# Nanobody mutations against a DUF2969 protein

The target is a DUF2969 domain-containing protein from Streptococcaceae, and the sequence shown may be just one domain of it. Its site combines strands, neighbouring loops and one face of a helix, offering both acidic and hydrophobic side chains.

Target sequence: MSKKKDTEIEVIDTKTGVQVKSGKKIIADINEENGSFVVVASGKELAVTRNFADAMEEAIKAYNLGA

Starting binder, a 126-residue nanobody: EVQLVESGGGVVQPGGSLRLSCAASGFTFSNNFMYWYRQAAGIERELIASIMSRFELRYVKSVKGRFTISRDNSENTMYLQMNSLRAEDTGLYYCAKTEKNIYFPDGPSPEDIAYWGQGTLVTVSS

Predicted starting complex, target first:
């Protein structure tokens, strides 16, 4: 079980959206496409959401659950 | 060292507008979530607006539609444009930052804030 409940992140603007990082690791890229937000991690599309907040939560959730 | 300095407060009539500024230093401004809080006399500080990315701006219901948070990364400055001001908007307005850049889906509580500005006073009266 993780000792931390919250993930420290950085959010860096990109041309098409943002890149989400934790320390040195890229958690995900979140790109705005056709009015939706596409979450990509490890080269794979994880989710498509209607709003950015849901995309961010999907990215963080996947990082915290995955290895 | 992290420093936050608010300015732009003043006395204004109901229905008027003010623009607050928060000059920031001591951290990478564009990568960090930033917040506006306000405090009316005798009550706790209230989170009123958040800027967490260029896609994520949030407002408490009482200011939504009237206030606009923004920032200028080239000037390391966050802004709060306040329109249609009401007497209940009177108070000290603070910019704020947490110690670590943690994503708070519902926004941080005042206890999560590590750095506050000095506050800038907004008085809405006729």

Numbering is sequential along each chain and follows no antibody scheme. All structures and binding outcomes here are computed rather than measured. Each candidate adds one mutation to the running best, initially the starting binder.

## R54→G

Binder R54, in CDR2, rests against target D13 and hydrogen-bonds to the backbone of T14 and G17. What is the binding outcome with glycine?

Predicted binding is about unchanged, and the starting binder remains the running best. Glycine makes no steady contact and the pose shifts. Binder M52 and L57 meet target F52 as binder S53 and E56 leave it, so the new contacts may offset those lost.

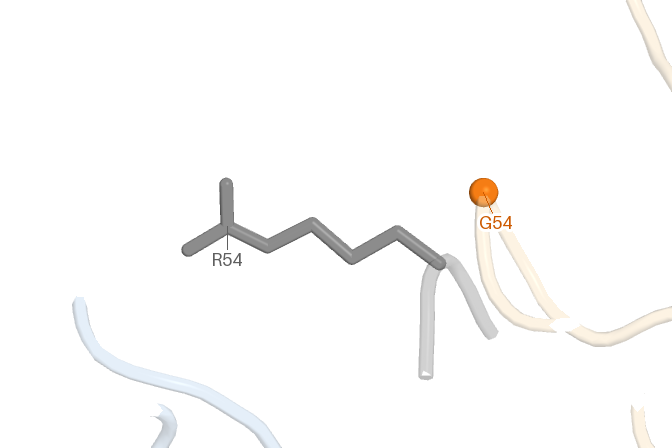
R54→G with the old binder laid onto the new pose, the old side chain gray and the new orange; target residues, blue in close-ups, are too distant to appear. These views use one predicted model apiece and draw its polar contacts as dashes; the description keeps to bonds found in a majority of the models.

## D112→E

Binder D112, in CDR3, has no steady target contact. How does glutamate change affinity?

It probably raises it, according to the prediction, and E112 joins the running best. Glutamate makes no steady contact either, but binder N101 and Y103 gain backbone-to-backbone hydrogen bonds with target V11 and I9, and binder I102 meets target E10. Some packing is lost, including binder F33 against target I9. Closer pairing of CDR3 with the target strand may explain the gain, though how E112 encourages it is unclear.

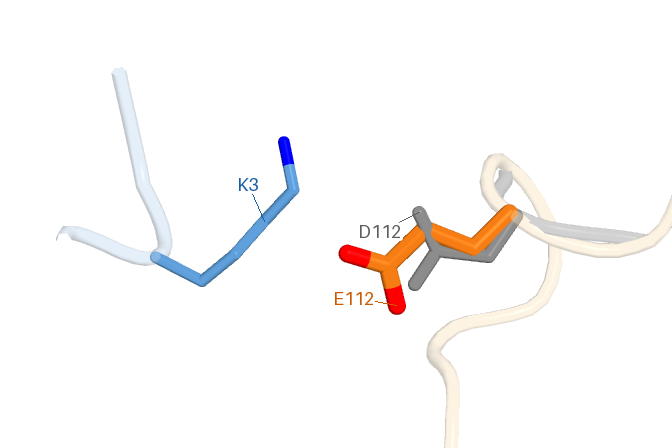
D112→E and target K3, with the old binder laid onto the new pose.

## R58→L

Binder R58, in CDR2, only grazes target A53. What is expected of leucine relative to the running best?

Binding is expected to be impaired, so R58 stays. Leucine holds no contact and the pose shifts. Binder S53 gains a hydrogen bond to target D13, but binder N101 loses its backbone bond to target V11. Arginine may help set the binder's orientation despite touching so little.

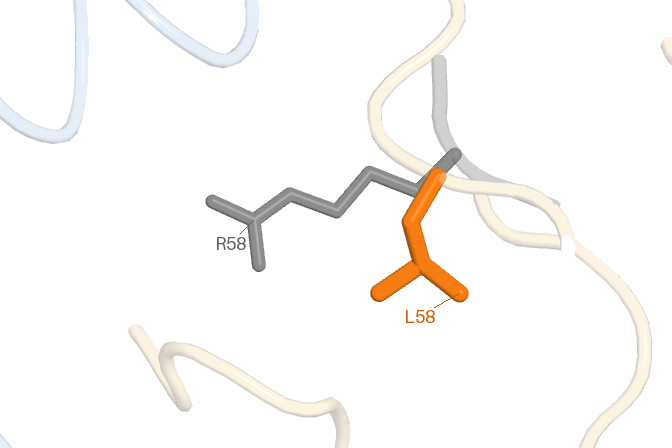
R58→L, with the old binder laid onto the new pose and no target residue near enough to draw.

## F55→L

Binder F55, in CDR2, nestles among target G17, V18, E32, F37 and F52. Does leucine help or harm binding?

It harms predicted binding greatly, and F55 stays. The candidate cannot be placed reliably on the target. Leucine is hydrophobic too, but probably cannot match the broad ring in filling this pocket and meeting the target's aromatic side chains.

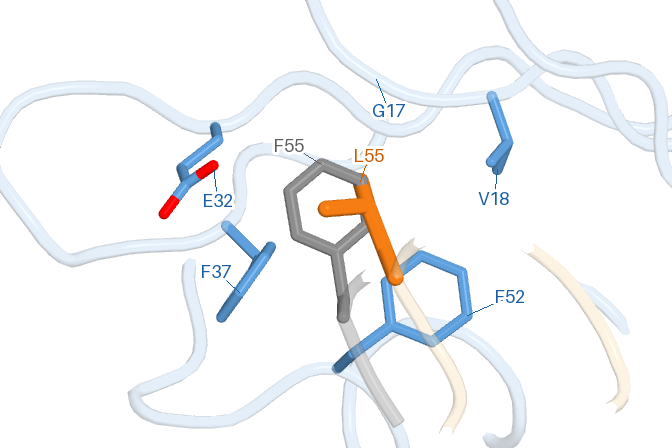
F55→L among target G17, V18, E32, F37 and F52.

## F33→W

Binder F33, in CDR1, lies against target V11. How would you characterise binding with tryptophan?

Predicted binding is impaired, so F33 is kept. Tryptophan still touches target V11, but binder S53 leaves target F52 and binder R54 loses its hydrogen bond to the backbone of target G17. The larger ring may nudge CDR2 out of place.

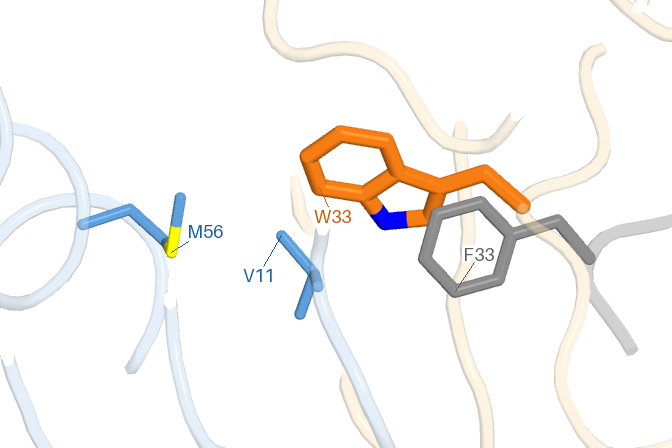
F33→W beside target V11 and M56.

## I102→T

Binder I102, in CDR3, lies along target E8, I9 and E10. What does threonine do to affinity?

It lowers the predicted affinity, and I102 stays. Threonine trades that packing for a hydrogen bond to target E8. Even acidic residues have nonpolar carbon atoms, and covering this stretch seems worth more than the new polar contact.

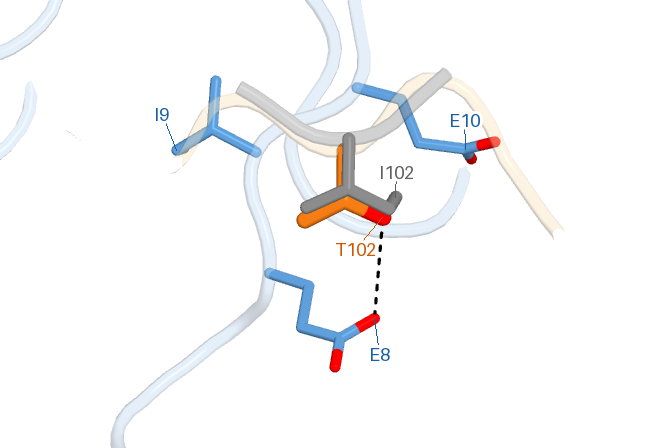
I102→T beside target E8, I9 and E10.

## N31→T

Binder N31, in CDR1, just brushes target D13. How should threonine compare with the running best?

Binding is expected to improve, and T31 is carried forward. Threonine settles against target D13. Its branched, less flexible side chain may present a better-fitting surface than asparagine does.

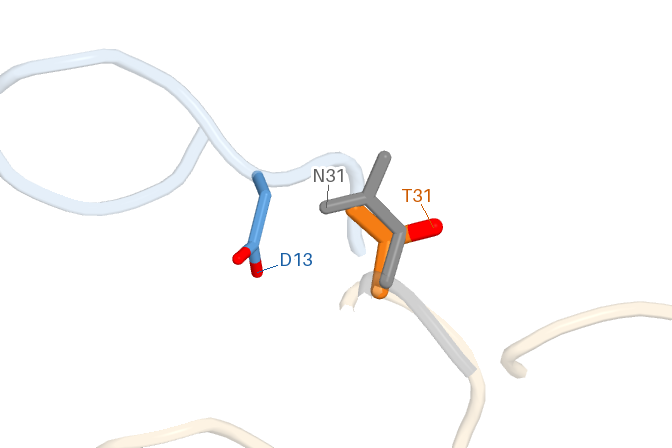
N31→T beside target D13.

## R54→T

In the running best, binder R54 now forms a salt bridge with target D13 and hydrogen-bonds to the backbone of T14 and K15. Is threonine a help or a harm?

It does great harm to modelled binding, so R54 stays. Threonine has no lasting contact, and binder S53 loses target F52. A short, neutral side chain presumably cannot replace arginine's reach and charge. Glycine is tolerated in the starting binder, but there the pose shifts and there is no salt bridge to lose.

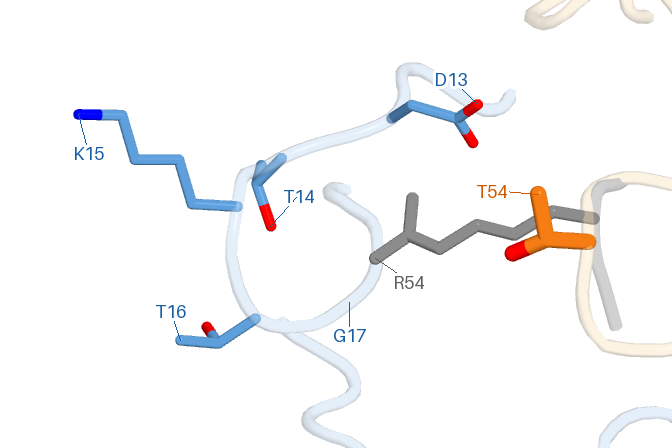
R54→T with target D13 through G17.

## Y103→V

Binder Y103, in CDR3, pairs its backbone with target I9 and leans on I9, M56 and I60. What binding outcome follows from valine?

Predicted binding is severely impaired, and Y103 is retained. No dependable pose emerges. Valine could in principle make the same backbone bond, so the likely problem is the missing ring, which spans the target's strand and helix.

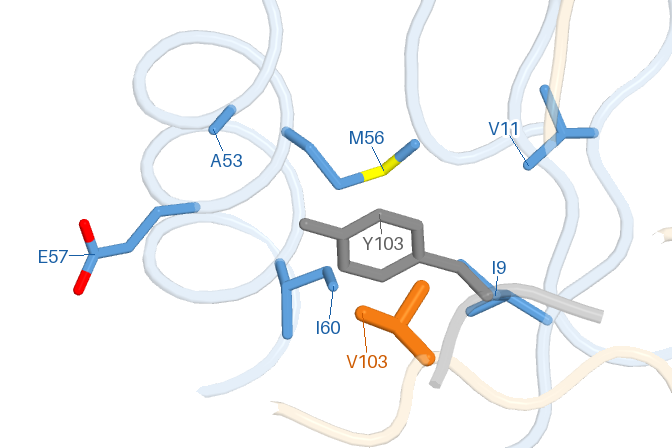
Y103→V with target I9, V11, A53, M56, E57 and I60.

## R54→P

Binder R54 holds target D13 by charge and the backbone of T14 and K15 by hydrogen bonds. How does proline change affinity?

It probably lowers it, by the computed ranking, so R54 remains. Proline only skims target D13 and has neither a charge nor a hydrogen-bond donor, which likely explains the loss. The contacts do not clearly explain why it costs less than threonine.

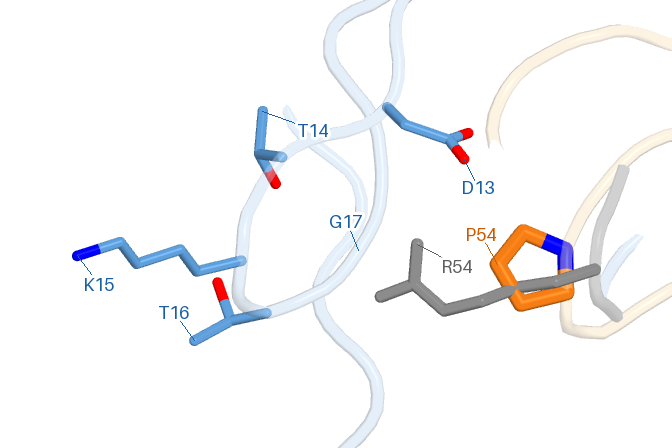
R54→P with target D13 through G17.

## I102→R

Binder I102 covers target I9 and its acidic neighbours E8 and E10. What is the expected outcome of arginine against the running best?

Binding is expected to be greatly impaired, and I102 stays. Arginine reaches target D6 and forms a salt bridge. Despite some new packing elsewhere, binder R54 loses its salt bridge to target D13 and binder N101 its backbone bond to target V11. As with threonine here, a polar contact seems a poor substitute for nonpolar packing along the strand.

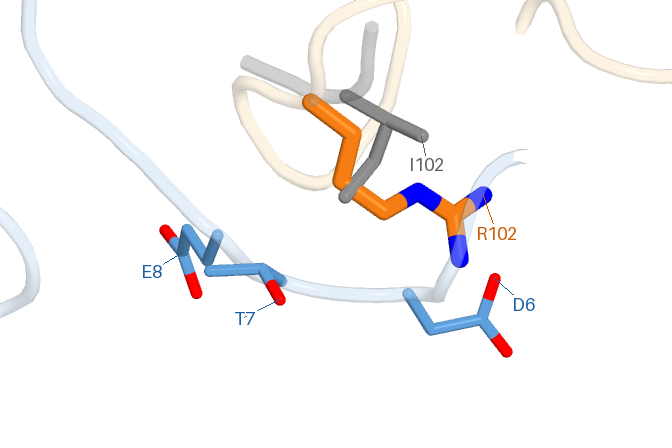
I102→R with target D6, T7 and E8, the old binder laid onto the new pose.

## F33→Y

Binder F33 touches target V11, and tyrosine adds a hydroxyl to its ring. Plainly, does that help or harm?

It harms predicted binding badly, so F33 stays. The complex has no trustworthy arrangement from which to read contacts. Taken with tryptophan, the result suggests a snug, nonpolar space that accepts extra bulk or polarity poorly.

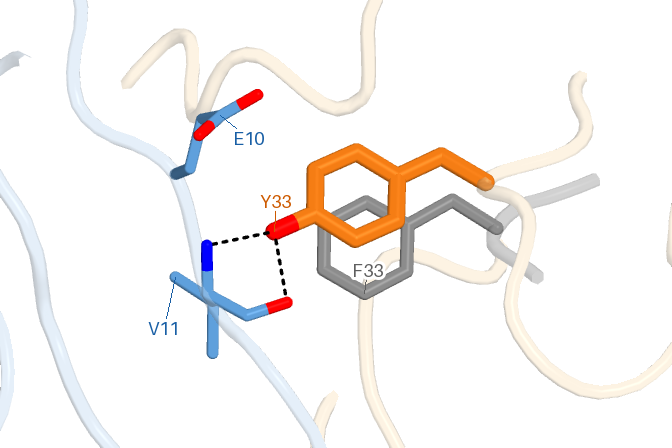
F33→Y beside target E10 and V11.

## M52→I

Binder M52, in CDR2, makes no consistent contact with the target. How would you describe binding with isoleucine?

Predicted binding improves, and I52 enters the running best. Isoleucine touches target F52 only lightly, which hardly explains the gain. Its more rigid, branched side chain may steady the neighbouring CDR2 residues.

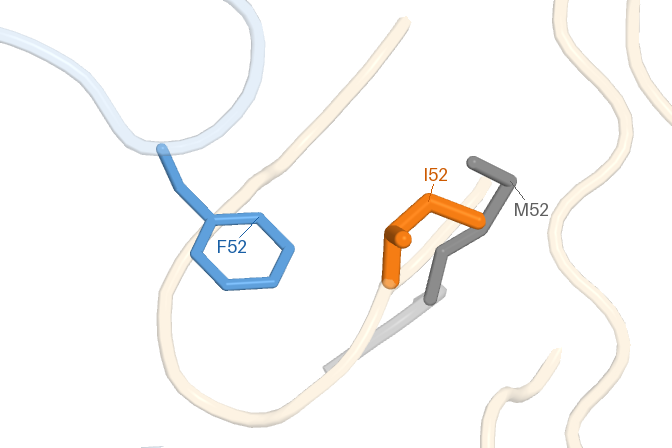
Binder M52→I beside target F52.

## S53→W

Binder S53, in CDR2, sits against target F52. How does affinity respond to tryptophan?

Predicted affinity falls sharply, and S53 is kept. Tryptophan hydrogen-bonds to target D13 and fills the pocket of G17, V18, E32, F37 and F52. Binder F55 meanwhile loses target G17 and V18, and binder R54 loses the backbone of target K15. The new ring apparently competes with F55, so its contacts come at its neighbours' expense.

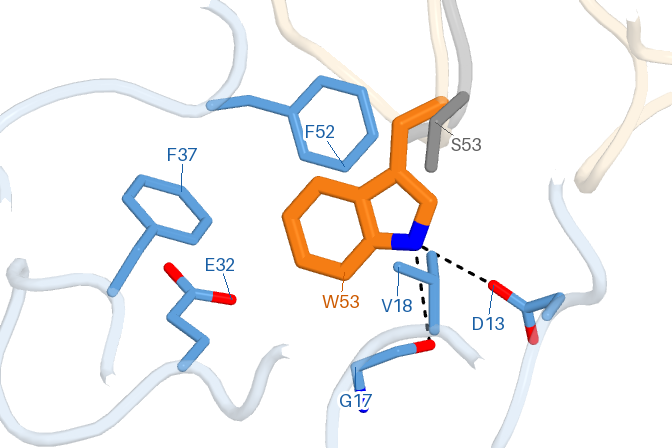
S53→W among target D13, G17, V18, E32, F37 and F52.

## R54→Q

Binder R54 still engages target D13 and the backbone of T14 and K15. How should glutamine, long and polar but neutral, fare against the running best?

Binding is expected to be impaired, so R54 stays. Glutamine keeps a hydrogen bond to the backbone of target T14, and binder S53 gains one to target D13. These probably make up only in part for the lost salt bridge and the bond to target K15.

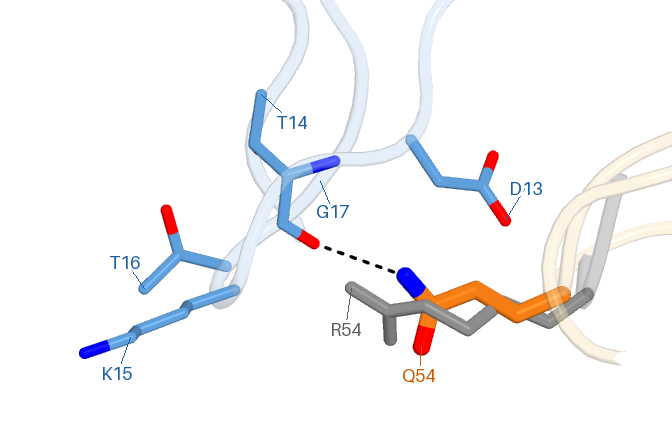
R54→Q with target D13 through G17.

## F33→R

Binder F33 meets target V11, next to the acidic E10. Does arginine help binding or harm it?

It harms computed binding severely, and F33 remains. No convincing pose is found. A flexible, charged side chain is probably a poor partner for valine, consistent with the nonpolar fit suggested by tryptophan and tyrosine.

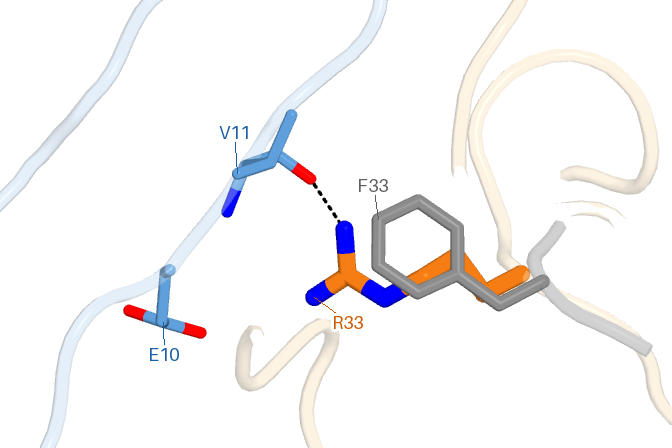
F33→R beside target E10 and V11.

## K100→S

Binder K100, in CDR3, rests on target E10. What is the binding outcome with serine?

Predicted binding is greatly impaired, so K100 stays. Serine contacts target E8 instead and the pose shifts. Binder N101 loses its backbone bond to target V11, binder I102 leaves target E8, and binder T31 moves from target D13 to E10. Lysine's length and positive charge may keep CDR3 aligned on this acidic strand.

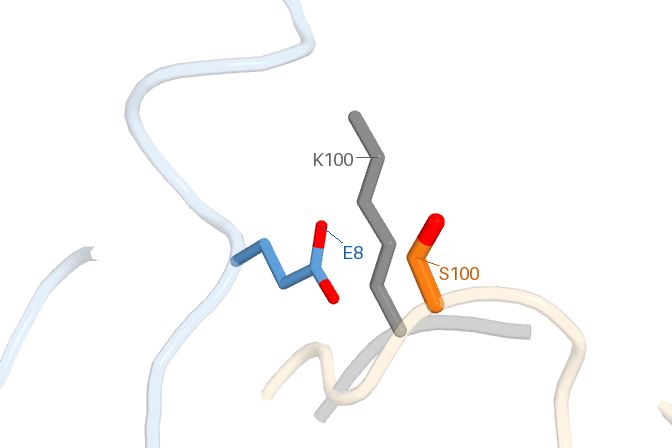
K100→S with target E8, the old binder laid onto the new pose.

## N31→T/M52→I/D112→E

The best design overall carries N31→T/M52→I/D112→E. It is predicted to bind far better than the starting binder, and its interface is modelled with confidence.

Final sequence: EVQLVESGGGVVQPGGSLRLSCAASGFTFSTNFMYWYRQAAGIERELIASIISRFELRYVKSVKGRFTISRDNSENTMYLQMNSLRAEDTGLYYCAKTEKNIYFPDGPSPEEIAYWGQGTLVTVSS

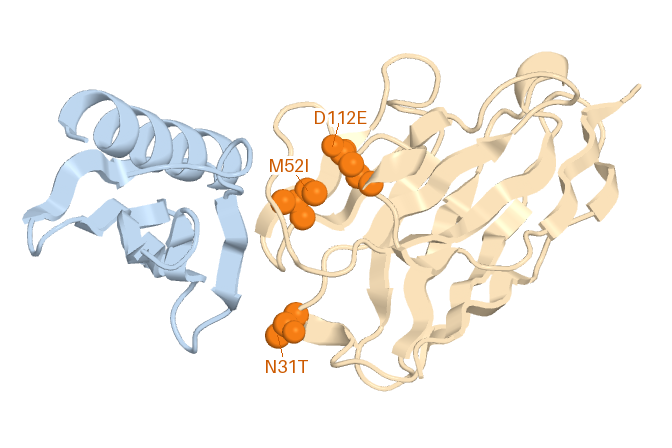
The whole final complex, with the target pale blue, the binder pale orange and the side chains of N31→T/M52→I/D112→E as orange spheres.

## What this target wants from a binder

The predictions favor a CDR3 that pairs with the target strand, through backbone bonds from binder N101 and Y103 to target V11 and I9. Around those bonds they prefer a long, positive K100, a nonpolar I102 and an aromatic Y103 in the binder, the last reaching target M56 and I60.

In CDR2, they favor the ring of binder F55 in the pocket by target F37 and F52, a small S53 on the binder to leave it room, and binder R54 to engage target D13 and the adjoining loop backbone. In CDR1, binder F33 suits target V11 and binder T31 suits target D13. Binder I52, R58 and E112 are also preferred despite little or no direct contact, possibly because they support loop shape or orientation.

The predictions argue against shrinking binder F55, K100 or Y103, adding bulk or polarity at binder position 33, and removing R54 once it forms its salt bridge. They also disfavor new hydrogen bonds, salt bridges or large rings that displace existing packing or disturb the strand pairing.